# Editing a minibinder against a Mucilaginibacter DUF5640 protein

A tyrosine sits on one loop of our target, a DUF5640 domain-containing protein from Mucilaginibacter, and three side chains of the starting binder gather around it. From there, the 63-residue helical minibinder reaches across the target's strands to a loop bearing a phenylalanine.

Target sequence: MTRALLLIATVCFLSACTKTDVLDGSIFGKYELRATYGGFSYHYDKFSPGNGSIFQFKSDSTYNRYAGDAIAASGKYHIKITNTEGGVRYGTIAFNTSDYREAFRIKGDTITIGTTVTDGIASEYVKLK

Starting binder: SKKAILLSLENIYQGLKDILENLYSEKKKNKGDGEKVKIIDRKIAIVKEMIRIVRYLIYLVRQ

Every structure and every shift in binding described here comes from computation, not experiment. Each variant is compared with the parent sequence, meaning the best design so far.

## Tyrosine 56 to glutamate

On the binder's second helix, Tyr56 grazes the target's loop residue Phe40. What does an acid do here? Computed binding goes down, and the edit is dropped. Glu56 rests against Phe40, but a negative charge is probably a poor partner for that nonpolar ring.

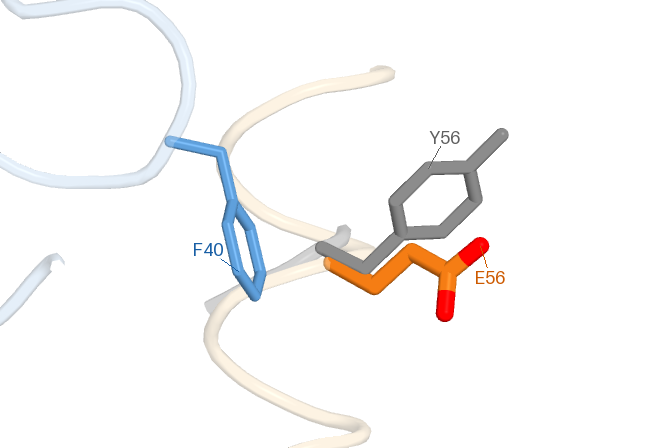
Tyrosine 56 to glutamate beside Phe40, with the old side chain gray, the new one orange and the target blue. Only one of the repeated predictions is pictured each time, with dashes for its possible hydrogen bonds; the description keeps to bonds found in a majority of the models.

## Glutamate 10 to glutamine

Glu10, on the first helix, lies against the target's Leu33 and Thr36 and hydrogen-bonds to its Ser123. What happens without the charge? Predicted affinity increases, and this variant becomes the parent sequence. Gln10 keeps the Thr36 contact and the hydrogen bond, and a neutral amide likely costs less to withdraw from water.

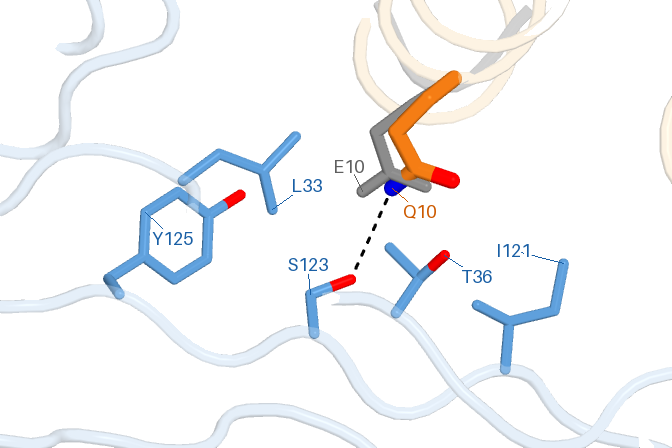
Glutamate 10 to glutamine, with the target's Leu33, Thr36 and Ser123.

## Tyrosine 56 to valine

In the new parent sequence, Tyr56 leans on the target's Phe40. How does a small hydrophobic residue compare? Computed binding holds about level, so tyrosine stays. Valine also meets Phe40, suggesting that a modest nonpolar surface is enough.

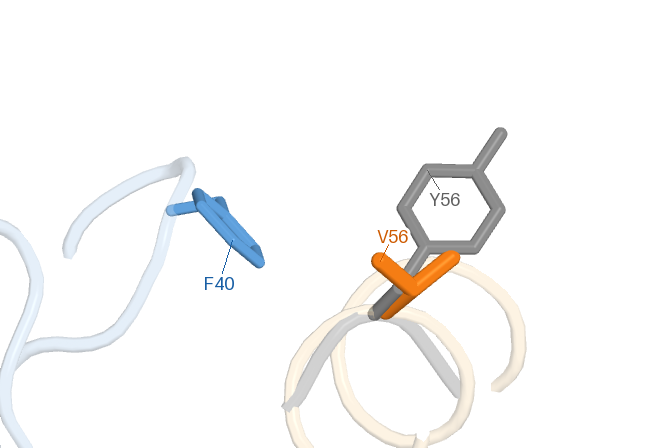
Tyrosine 56 to valine, next to the target's Phe40.

## Glutamate 21 to isoleucine

The first helix sets Glu21 against the target's Phe95 and Tyr100, close to its Glu102. How does isoleucine fare? The variant is predicted to bind more tightly, and the edit is carried forward. Ile21 touches both rings, and the binder's Lys17 settles against Glu102. The edit probably relieves repulsion between two acids while giving the aromatics a greasier neighbor.

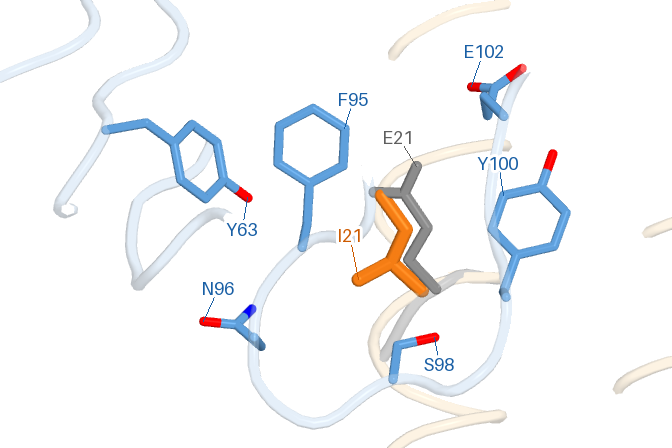
Glutamate 21 to isoleucine, among the target's Phe95, Tyr100 and Glu102.

## Tyrosine 59 to arginine

Tyr59, on the second helix, covers the target's Phe40 and Ser41. Does trading its ring for a positive charge matter? Predicted affinity is little changed, and the edit is set aside. Arg59 reaches the same pair, perhaps because its long stem substitutes for the ring.

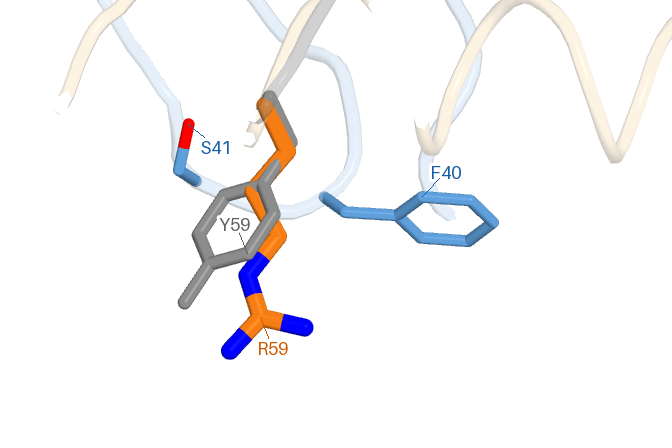
Tyrosine 59 to arginine, by the target's Phe40 and Ser41.

## Arginine 55 to tyrosine

One turn away, the binder's Arg55 contacts the target's Phe40 and Ile121. What about the reverse swap? This variant is predicted to bind more weakly, so arginine remains. Tyr55 keeps both partners and adds Gly120, but the binder's Leu6 and Lys17 lose packing contacts. The rigid ring may shift how the first helix sits.

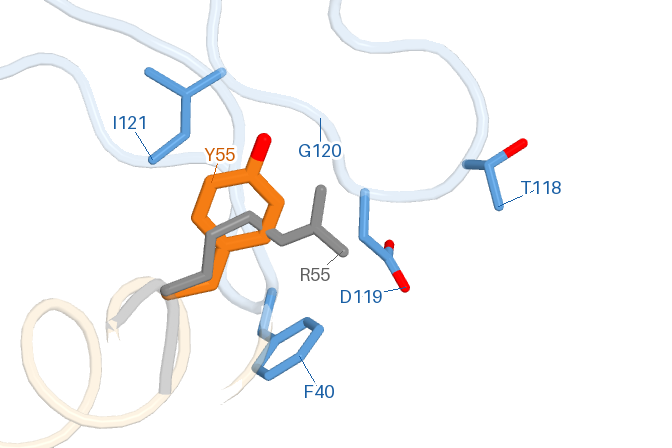
Arginine 55 to tyrosine, with the target's Phe40, Gly120 and Ile121.

## Lysine 17 to arginine

Lys17, midway along the first helix, forms a salt bridge with the target's Glu102. Are the two basic residues interchangeable? Predicted affinity decreases, and lysine stays. Arg17 retains the bridge and adds a hydrogen bond to the target's Tyr100, while the binder's Leu6 slips off Phe47. The contacts give no clear explanation, though the bulkier tip may fit awkwardly.

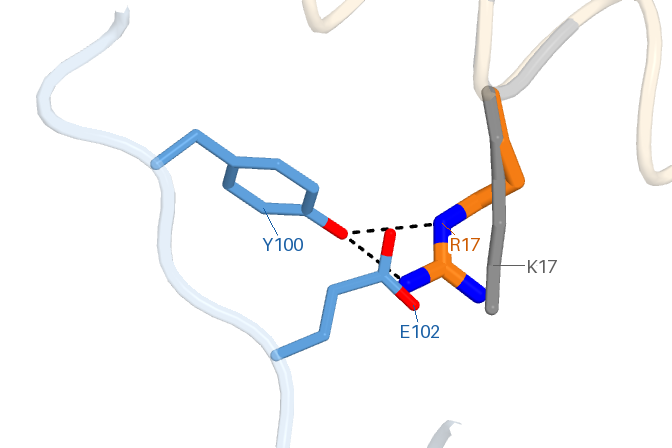
Lysine 17 to arginine, near the target's Tyr100 and Glu102.

## Serine 25 to alanine

Late in the first helix, Ser25 hydrogen-bonds to the backbone of the target's Ser98. What is its hydroxyl worth? Computed binding is essentially unchanged, and the edit is not kept. Ala25 nestles against Ser98, which now hydrogen-bonds to the backbone of the binder's Ile21, possibly making up the difference.

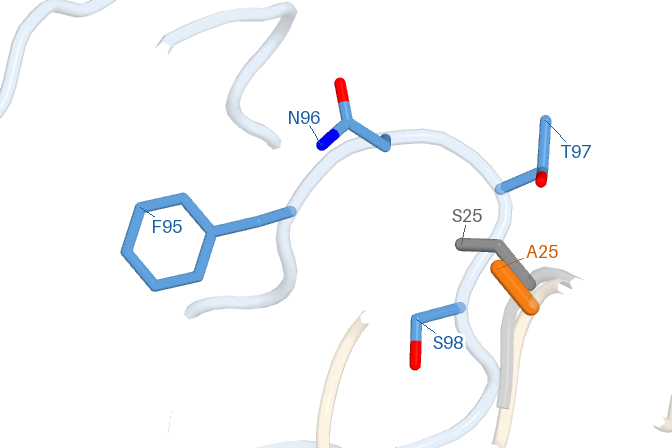
Serine 25 to alanine, beside the target's Thr97 and Ser98.

## Glutamine 10 to serine

The binder's Gln10 now lies against the target's Thr36 and Phe47. What does shortening it do? The variant is predicted to bind about as tightly, so glutamine stays. Ser10 only brushes Leu33 and Thr36, suggesting that being neutral and polar matters more here than filling space.

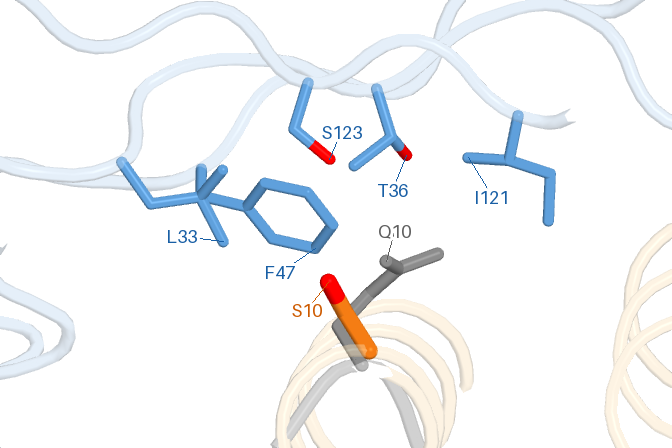
Glutamine 10 to serine, with the target's Leu33, Thr36 and Phe47.

## Lysine 17 to tyrosine

The binder's Lys17 still pairs with the target's Glu102. How is an aromatic ring received? Computed binding goes down sharply, and the edit is discarded. The variant cannot be placed reliably on the target, so its contacts are unknown. Losing the charge and adding bulk could both contribute.

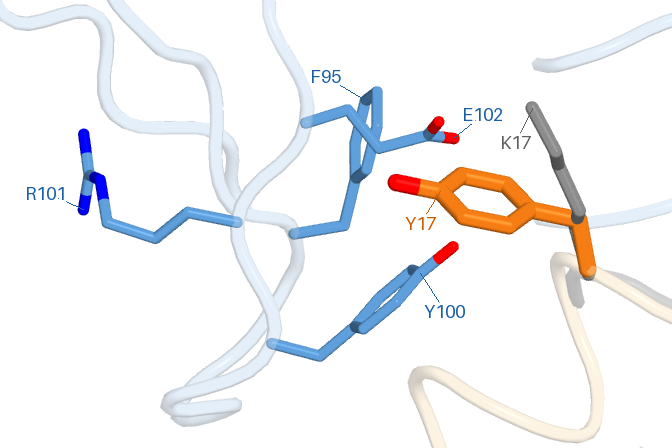
Lysine 17 to tyrosine, overlaid on the parent sequence's pose near the target's Tyr100 and Glu102.

## Lysine 3 to glutamine

At the start of the first helix, Lys3 skims the target's Lys46 and Phe47. Does its charge count? Predicted affinity hardly moves, and the parent sequence stands. Gln3 makes equally faint contact, so this edge position probably contributes little.

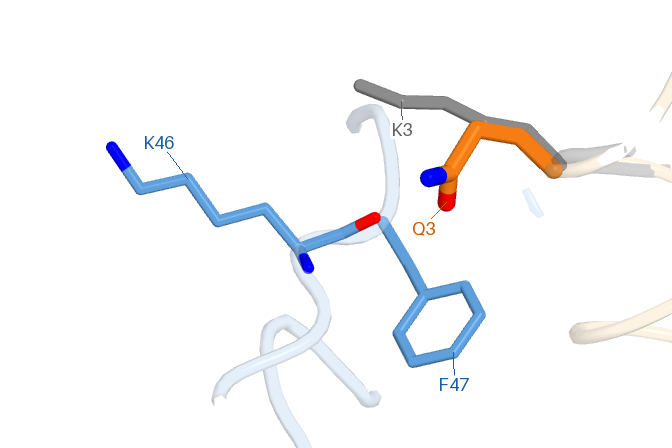
Lysine 3 to glutamine, by the target's Lys46 and Phe47.

## Leucine 7 to histidine

A turn further along, the binder's Leu7 sits against the target's Phe47 and Asn51. What does a polar ring change? Computed binding stays about the same, and leucine is retained. His7 keeps both contacts and hydrogen-bonds to the target's Ser53, but the binder's Leu6 leaves Phe47. Gain and loss may cancel.

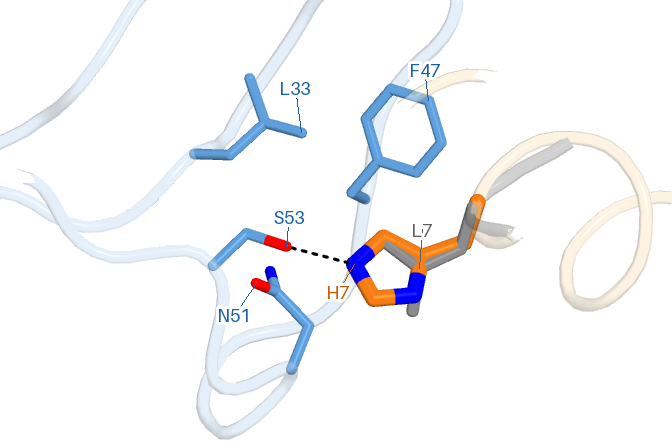
Leucine 7 to histidine, with the target's Phe47, Asn51 and Ser53.

## Glutamine 10 to leucine

How does a hydrophobic residue compare with the binder's Gln10, which touches the target's Thr36 and Phe47? It is predicted to bind more weakly and is not adopted. Leu10 reaches Ile121 as well, while the binder's Arg55 loses that contact. Leucine may crowd Arg55, and it offers no hydrogen bond to nearby hydroxyls.

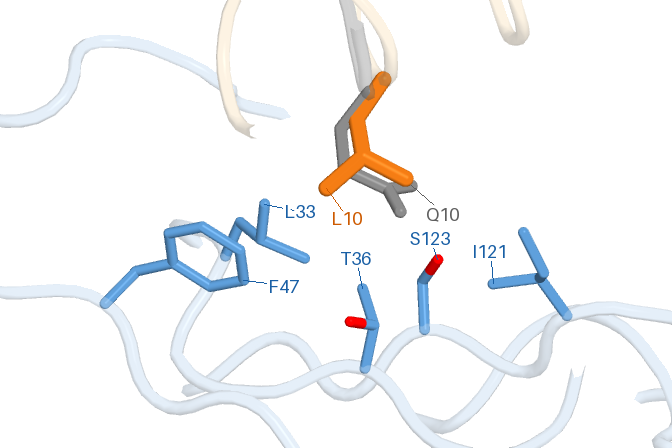
Glutamine 10 to leucine, among the target's Thr36, Phe47 and Ile121.

## Tyrosine 56 to aspartate

The binder's Tyr56 remains against the target's Phe40. What does the shorter acid do? Predicted affinity decreases, so tyrosine stays. Asp56 scarcely reaches the ring, and the binder's Arg62 loses its hydrogen bond to the target's Gly38 backbone. Taken with glutamate and valine, this points to negative charge as the likely problem.

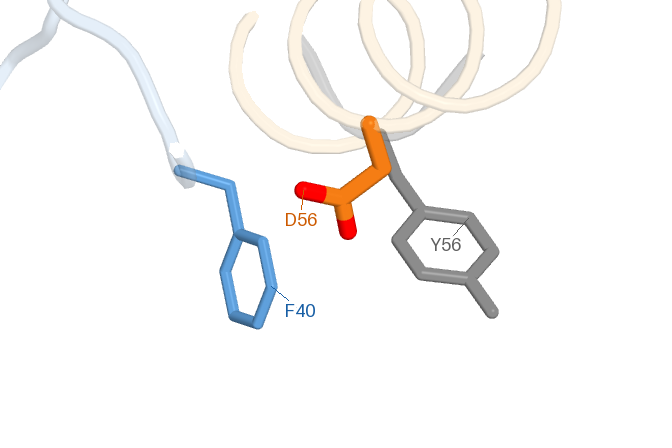
Tyrosine 56 to aspartate, opposite the target's Phe40.

## Glutamine 14 to arginine

Gln14, on the first helix, rests on the target's Arg65. What happens when arginine meets arginine? Computed binding goes up, giving a new parent sequence. Arg14 touches the target's Phe55 and Arg65 and forms a salt bridge with Glu102. The binder's Lys17 gives up that acid and hydrogen-bonds to Tyr100 instead. The new arrangement apparently outweighs the nearby like charge.

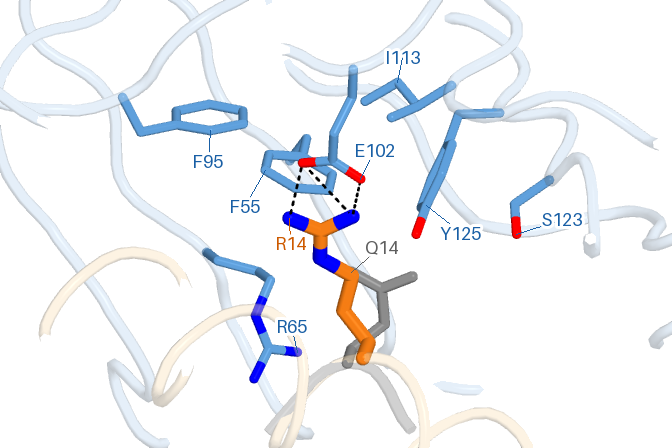
Glutamine 14 to arginine, with the target's Phe55, Arg65 and Glu102.

## Leucine 20 to valine

Leu20 is among the first-helix residues surrounding the target's Tyr100. Does its size matter? Predicted affinity shows no real change, and leucine stays. Val20 still touches the ring, which seems to be all this position needs.

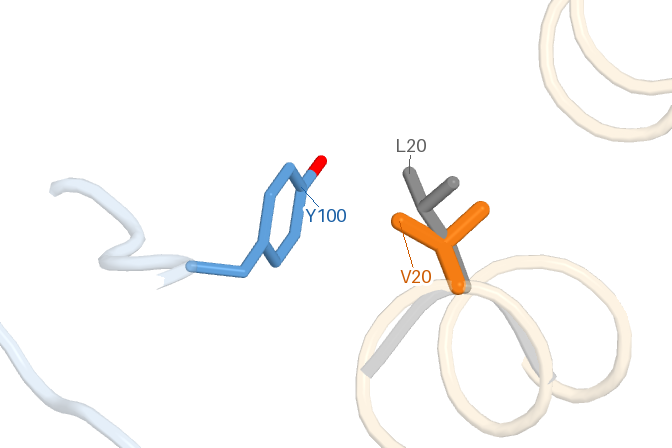
Leucine 20 to valine, against the target's Tyr100.

## The resulting design

The best design carries three edits: glutamate 10 to glutamine, glutamate 21 to isoleucine and glutamine 14 to arginine. It is predicted to bind far more tightly than the starting binder, with a confidently modelled interface.

Final binder: SKKAILLSLQNIYRGLKDILINLYSEKKKNKGDGEKVKIIDRKIAIVKEMIRIVRYLIYLVRQ

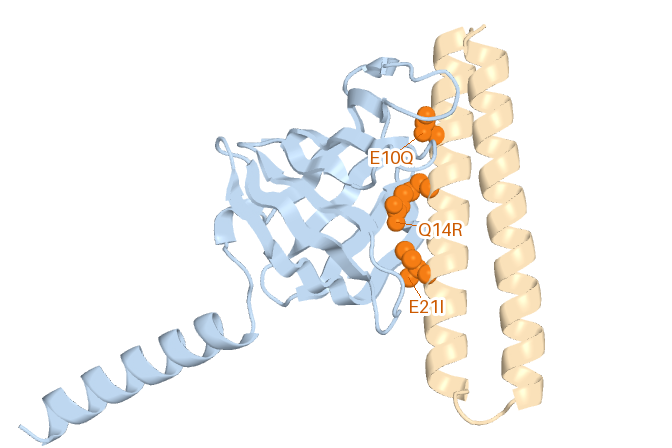
The final complex, with the target pale blue, the binder pale orange and the edited side chains as orange spheres.

## What this target wants

On the first helix, the predictions favor a hydrophobic residue at 21 against the target's Phe95 and Tyr100, an arginine at 14 that reaches its Glu102, and lysine at 17. Position 10 does best with a neutral polar side chain. On the second helix, they favor arginine at 55 and an uncharged residue with nonpolar surface at 56, facing the target's Phe40.

Binder positions 3, 7, 20, 25 and 59 each tolerate the one substitution tried. The binder's Asn11, Asp18, Tyr24 and Arg62 also make modelled contacts, but their importance is untested.

The predictions argue against acids at 10, 21 and 56, leucine at 10, tyrosine at 55, and arginine or especially tyrosine at 17. Several of those residues add contacts yet lower computed binding, so judge each edit by its effect on the whole interface.